The target is a DUF6894 domain-containing protein from Methylobacterium: MARYRFHCTNGLECVFDARGADIRAAGRLPLRARRVAVDVMRALSDRTDWSEWQVSVHDLTGRRVMVQPFRQLVGDRPLAA

We begin with this 65-residue minibinder: MKTLSLEIASEGKEGYPVIKGKAKTKDNKEINVYIILTGKEAKEILKNKKKLFKIIEEELEEILQ

Computed backbone of the complex, before any changes:
């Protein structure tokens, strides 16, 4: 089990993950990234274009270990707003 | 990377409580930063602004590379 931060950004805005999350195995990182992306789209629901957004997953040393574009996580019907 | 400000605000149609801030890159590009929290969490996170600024600056620099 390790702790990661799940930041979301389009290069001009960043939803910064100040808390992070404990993840049991690295294979679960995409599942959490999807949940974080869905939460961000719900919170910033006045944005209409998510095509440039991605989740940047960092370990506690600050190293980026994964990048997941929103379109790969939520491409069909991500959520009812 | 330098964090210019952090303040409590709200975002989105539902008025989610956030900490809203700005950071500036070495080439003077401004990045809008949001931390989406409950109101209770916002107060706790802002207790140590210097530490929060440092974390934001370090992590944003990695994101933008």
């Amino acid at each position: 089990m390790a702790r990661y931060r799940f930041h979301c950004t389009n290069g001009l805005e960043c939803v910064f993950d100040a808390r992070g999350a404990d993840i049991r195995a690295a294979g679960r990182l995409p599942l959490r990234a999807r949940r974080v992306a869905v939460d961000v789209m719900r919170a910033l629901s006045d944005r209409t274009d998510w095509s440039e957004w991605q989740v940047s997953v960092h370990d506690l040393t600050g190293r980026r270990v994964m990048v997941q574009p929103f379109r790969q996580l939520v491409g069909d019907r991500p959520l009812a707003a | 990377m330098k964090t210019l400000s952090l303040e409590i605000a709200s975002e989105g149609k539902e008025g989610y409580p956030v900490i809203k801030g700005k950071a500036k890159t070495k080439d003077n590009k401004e990045i809008n930063v949001y931390i989406i929290l409950t109101g209770k969490e916002a107060k706790e996170i802002l207790k140590n602004k210097k530490k929060l600024f440092k974390i934001i600056e370090e992590e944003l620099e990695e994101i933008l590379q």

At the site, the binder's third strand pairs, backbone to backbone, with target Leu12, Cys14 and Phe16. On one side, binder side chains meet a target helix at Val40 and Ala43, and the loop beyond it. On the other, the binder's second helix lies across target His7, Phe16 and His58. Every structure and every change in binding here is computed, with nothing measured in a laboratory.

Our first step is Lys13→Arg, in a binder loop where the lysine only grazes target Ser45. The replacement is predicted to be tolerated, without gain. Arginine forms a salt bridge with target Asp46, but the one between binder Glu11 and target Arg47 disappears, perhaps an even trade. The starting design remains the running best, which changes only when a variant outranks it.

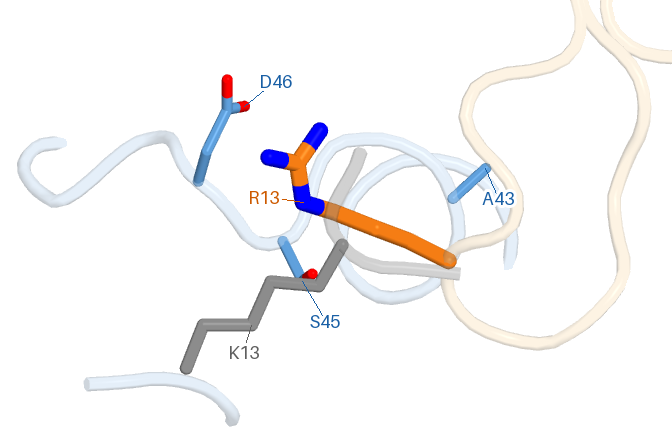
Lys13→Arg beside target Ser45 and Asp46, with the old side chain gray, the new one orange and target residues blue. Only one of the repeated predictions is pictured each time, with dashes for its possible hydrogen bonds; only those that persist from model to model count as bonds in the text.

Next come Ile55→Val and Glu62→Ala in the binder's second helix. Ile55 rests on target Phe16, while Glu62 contacts target His58 and hydrogen-bonds with Arg64. The pair ranks about level and is set aside. Valine still reaches Phe16 and alanine keeps a backbone hydrogen bond to Arg64, suggesting that the trimmed atoms contribute little.

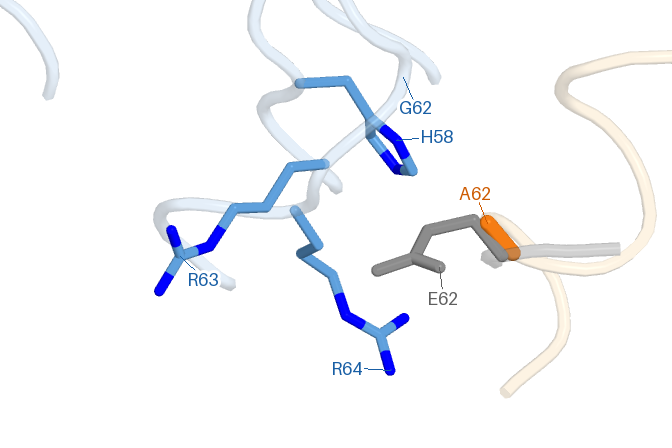
Glu62→Ala near target His58 and Arg64.

From the same isoleucine on target Phe16 and the same glutamate against target His58 and Arg64, we try Ile55→Phe with Glu62→Arg. This is a better predicted binder, and it becomes the running best. Phenylalanine spans target Arg5, Phe16 and Ala18; arginine leans on target Gly62 and retains the backbone bond to Arg64. The ring's wider coverage may help, though this step cannot divide the credit.

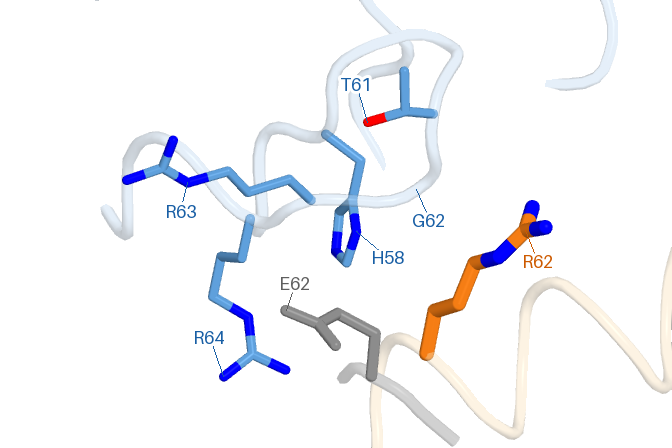
Glu62→Arg with target His58, Gly62 and Arg64.

Now take Glu59→Tyr with Arg62→Asn. In that helix, binder Glu59 hydrogen-bonds to target His7 and touches Phe16, while binder Arg62 meets target Gly62. The design ranks lower. Tyrosine leaves His7 and Phe16 for Gly62, and asparagine holds only the backbone bond to target Arg64. A bulky ring may fit poorly here, but either replacement could be responsible.

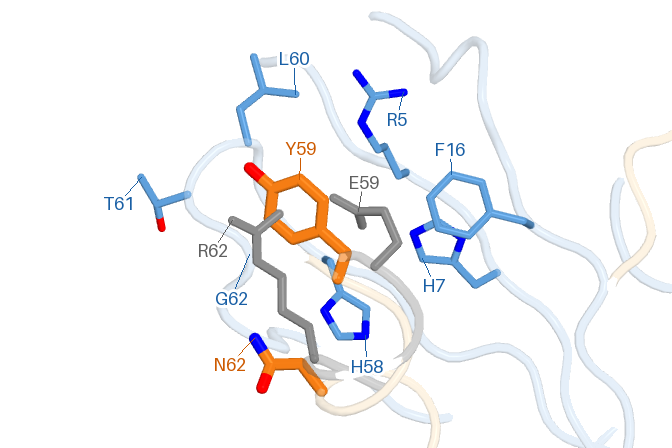
Glu59→Tyr and Arg62→Asn among target His7, Phe16 and Gly62.

Over in the binder's first helix, Glu41→Trp replaces the salt-bridge partner of target Arg19. It is expected to hurt. Tryptophan lies against the arginine, but a neutral ring probably cannot make up for the lost pairing of charges.

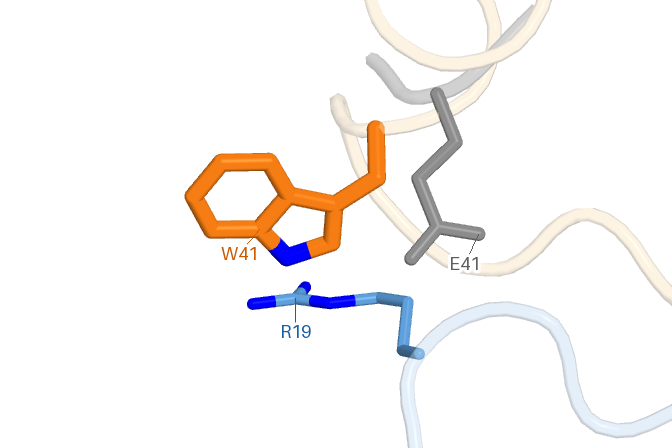
Glu41→Trp beside target Arg19.

Glu14→Leu alters a binder loop residue that just brushes target Arg42 and Ser45. Predicted binding is essentially unchanged, so glutamate stays. Leucine makes only glancing contact with Ser45, and presumably finds little surface to bury itself against.

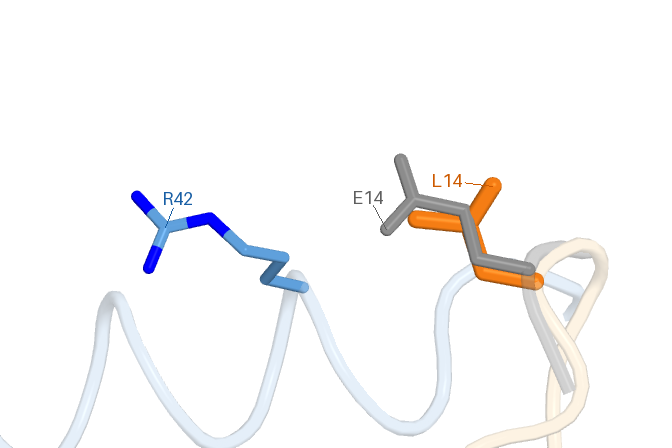
Glu14→Leu near target Arg42.

Near the end of the binder's second helix, Ile63→Val shortens a side chain that sits on target His7, Thr9 and Phe16. The replacement is predicted to be advantageous, and we carry it forward. Valine keeps His7, Thr9 and a backbone bond to target Arg64, and touches target His58 in place of Phe16. The smaller branched group may settle more comfortably by the two histidines.

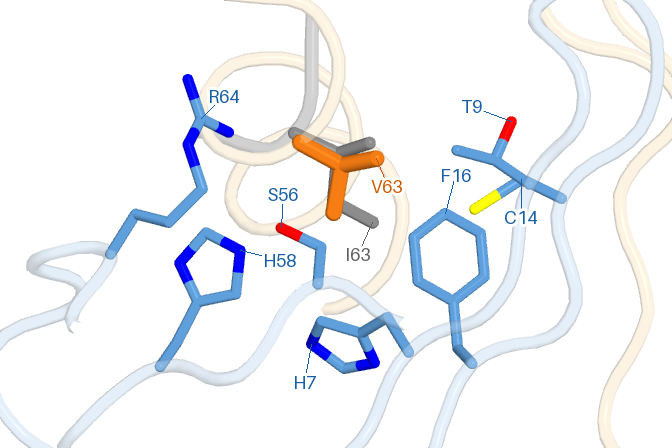
Ile63→Val among target His7, Thr9, Phe16 and His58.

On this new running best, Glu59→Lys reverses the charge of the binder residue touching target His7 and Phe16. We get a poorer predicted binder. Lysine retains only the Phe16 contact, and its positive charge may be unwelcome so near target Arg5.

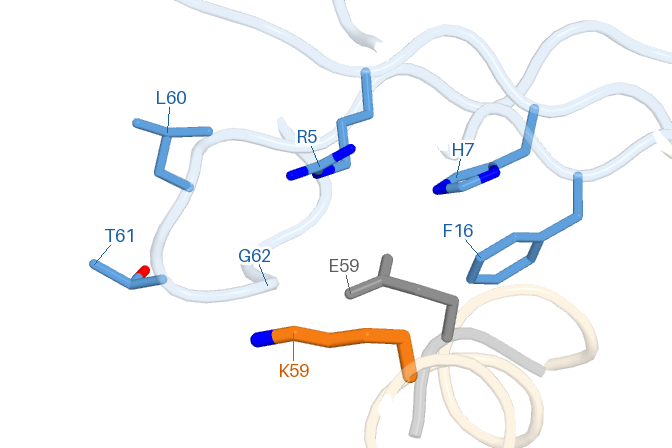
Glu59→Lys with target Arg5, His7 and Phe16.

In the binder's sheet, we combine Glu11→Tyr and Ile36→Trp. Glu11 pairs with target Arg47, close to Asp46, and Ile36 nestles among target Val15, Val40 and Ala43. This ranks far lower. Tyrosine finds no stable partner, tryptophan loses Val40, and binder Tyr16 loses its packing on the target helix. Tryptophan is plausibly too large for this hydrophobic spot. The salt bridge has gone before at no predicted cost, although neither replacement is tested alone.

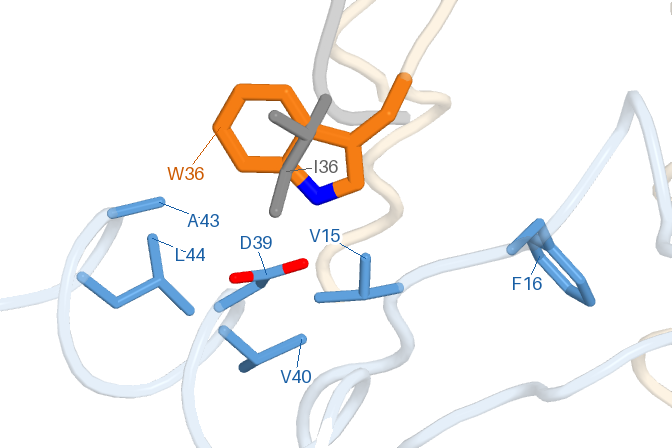
Ile36→Trp among target Val15, Val40 and Ala43.

What about Glu59→Ser, again at the binder glutamate that bonds to target His7 and rests on Phe16? The ranking hardly moves, and the running best stands. Serine touches Phe16 alone, while binder Val63 gains a contact with that ring. So the His7 hydrogen bond appears dispensable, at least with a small, neutral substitute.

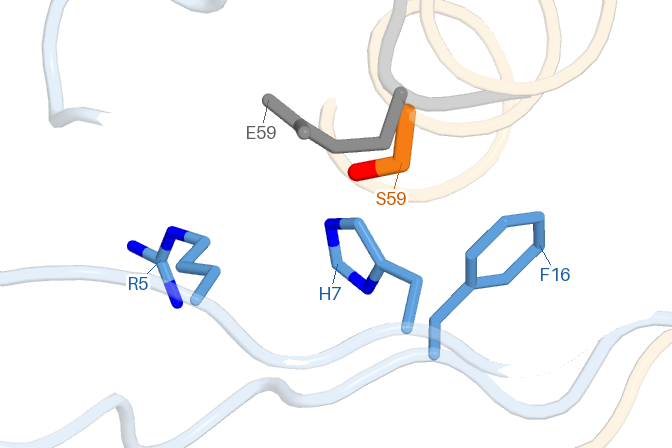
Glu59→Ser with target Arg5, His7 and Phe16.

The next step joins Ile56→Lys to Gln65→Arg. Binder Ile56 covers target Phe16 from the second helix, and the terminal Gln65 makes a backbone hydrogen bond to target Arg64. Together they are predicted to impair binding severely. Lysine has no lasting target contact, and arginine scarcely reaches Arg64. Swapping hydrophobic cover for a charge is a likely cause, though repulsion between the arginines could contribute.

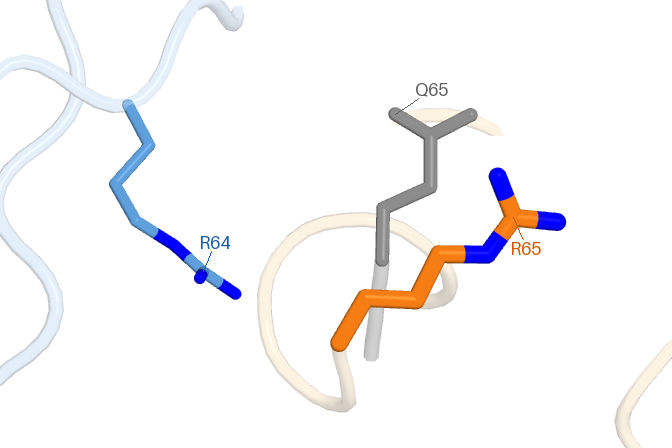
Gln65→Arg beside target Arg64.

Glu59→Asp keeps the charge but removes one methylene from the binder side chain contacting target His7 and Phe16. The result is a much poorer predicted binder. Aspartate touches only Phe16, and binder Val33 and Leu60 both lose that ring. Since serine also lacks the His7 bond, the trouble may be a short side chain holding an unpartnered charge against a hydrophobic patch.

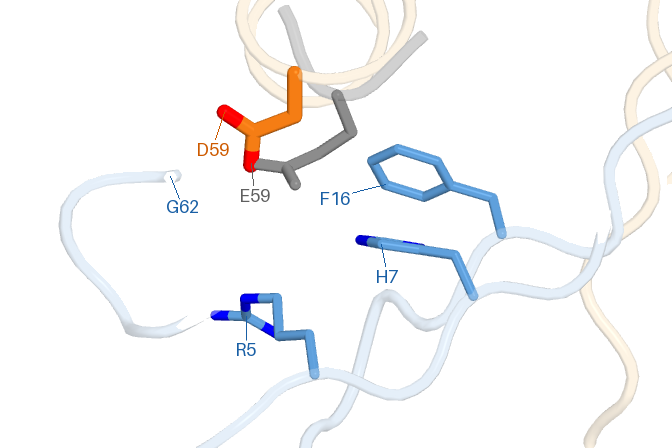
Glu59→Asp with target Arg5, His7 and Phe16.

Consider Ile35→Thr with Phe55→Tyr. On the binder's pairing strand, Ile35 touches target Ala18, while binder Phe55 spreads over target Arg5, Phe16 and Ala18. The combination is predicted to be highly damaging. Threonine contacts Phe16 and tyrosine gains a hydrogen bond to Arg5, but both leave Ala18. Burying hydroxyl groups here may cost more than the new bond repays; we cannot say which matters more.

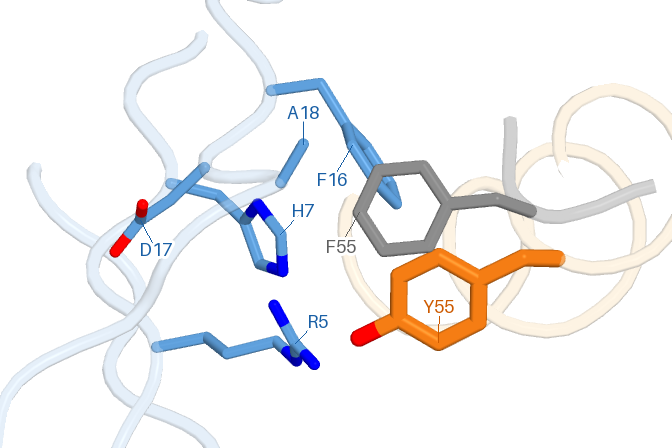
Phe55→Tyr over target Arg5, Phe16 and Ala18.

Ile35→Gln changes only the binder strand residue that rests on target Ala18. It ranks lower. Glutamine shifts to target Phe16, and binder Ile31 and Asn32 lose their packing against target Glu13. As with threonine, a polar group seems a poor substitute for hydrocarbon at this position.

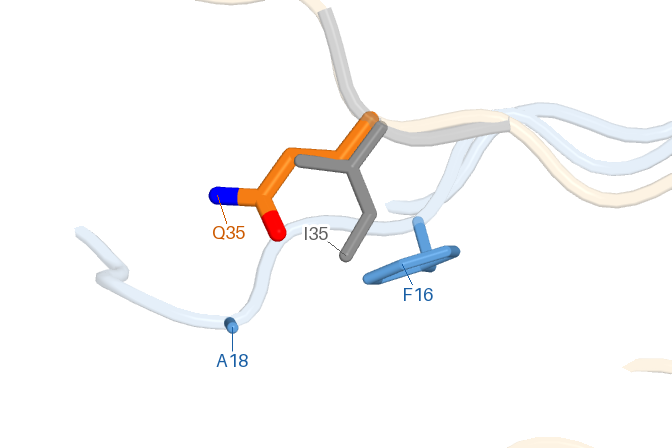
Ile35→Gln near target Phe16 and Ala18.

With Phe55→Leu, an aliphatic group replaces the binder ring lying across target Arg5, Phe16 and Ala18. This is predicted to impair binding. Leucine keeps the first two contacts but misses Ala18, and farther off, binder Glu11 loses its salt bridge. The single replacement supports the idea that phenylalanine's broad face is useful in itself.

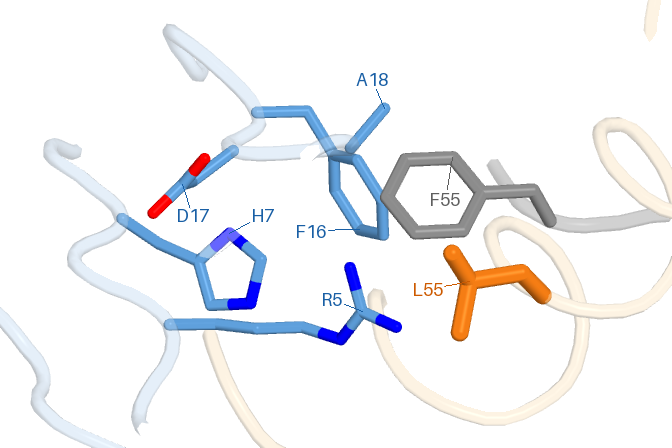
Phe55→Leu over target Arg5, Phe16 and Ala18.

Now Glu59→Asp appears alongside Leu60→Ile. The binder's glutamate contacts target His7 and Phe16, and its leucine bridges target Cys14 and Phe16. The design ranks far below the running best. Aspartate keeps only Phe16, and isoleucine only Cys14. Aspartate alone already gives a large predicted loss, so we learn just that isoleucine does not rescue it.

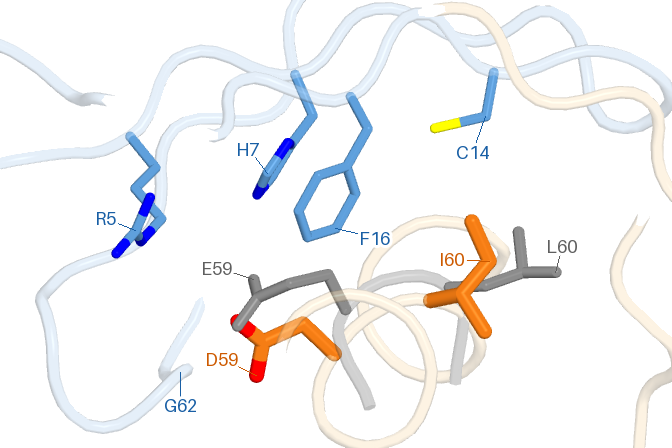
Glu59→Asp and Leu60→Ile with target His7, Cys14 and Phe16.

On the binder's second strand, Tyr16→Arg replaces a residue that hydrogen-bonds to target Arg42 and lies against both it and Ala43. The change is predicted to be tolerated, but is not adopted. Arginine preserves the Ala43 contact while bringing like charges together; perhaps surrounding water softens the repulsion.

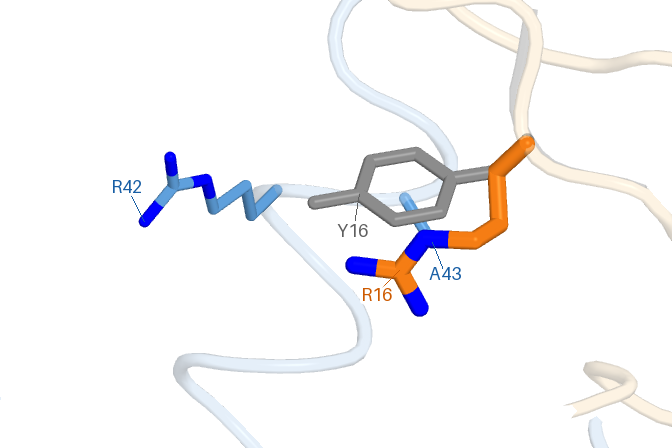
Tyr16→Arg beside target Arg42 and Ala43.

Asn32→Val and Tyr34→Trp both fall on the binder's pairing strand. Asn32 touches target Glu13; Tyr34 hydrogen-bonds to target Glu13 and Arg47 and rests on Glu13 and Val15. The pair is expected to hurt. Backbone pairing survives, and valine keeps asparagine's contacts. Tryptophan still bonds to Glu13 and reaches target Leu44, but loses Arg47, as does binder Glu11. Loosening that polar network may explain the drop, though valine could share the blame.

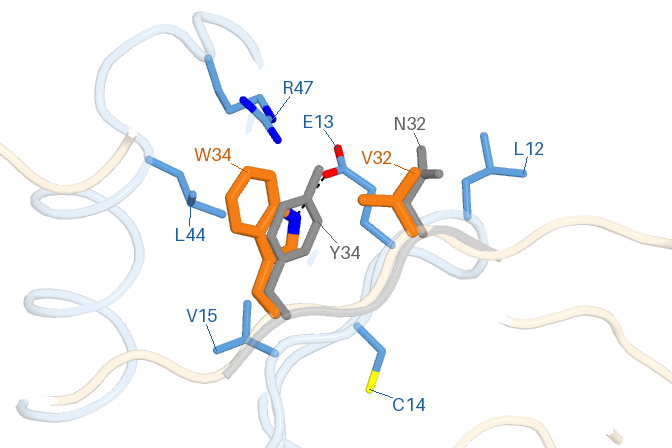
Asn32→Val and Tyr34→Trp along target Glu13, Val15, Leu44 and Arg47.

The best design overall carries Ile55→Phe, Glu62→Arg and Ile63→Val. It is a far better predicted binder than the starting design, and its interface is modelled with confidence.

Here is its sequence: MKTLSLEIASEGKEGYPVIKGKAKTKDNKEINVYIILTGKEAKEILKNKKKLFKFIEEELERVLQ

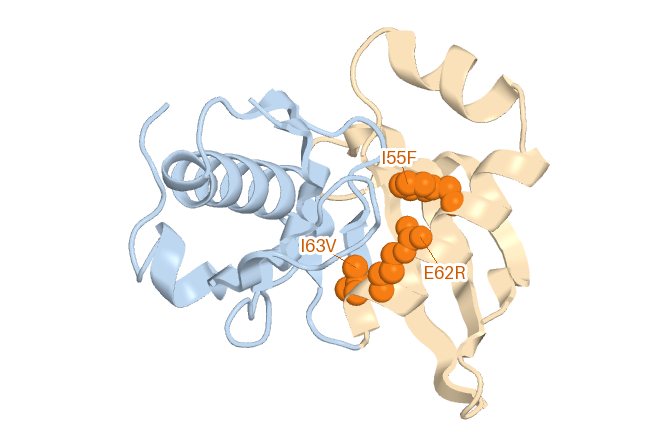
The whole final complex, with the target pale blue, the binder pale orange, and binder Phe55, Arg62 and Val63 as orange spheres.

So what does this target want? The predictions favor a binder that pairs with its strand through the backbone at positions 32 and 34, with hydrophobic side chains close by: binder Ile35 against target Ala18, and binder Ile36 among target Val15, Val40 and Ala43. Around target Phe16, they favor phenylalanine at binder position 55, accompanied by aliphatic Ile56 and Leu60, and a compact valine at 63 beside the target's histidines.

Among polar residues, they favor an acid at binder position 41 facing target Arg19, and glutamate or small, neutral serine at 59. Binder Tyr34 and Arg62 are reasonable to keep, although their evidence, like that for positions 36, 56 and 60, comes only from paired replacements. Binder positions 13, 14 and 16 each tolerate the one alternative tried.

The predictions argue against aspartate or lysine at binder position 59, polar residues at 35, leucine at 55 and tryptophan at 41. Less certainly, they disfavor extra bulk at 36 and a charge at 56.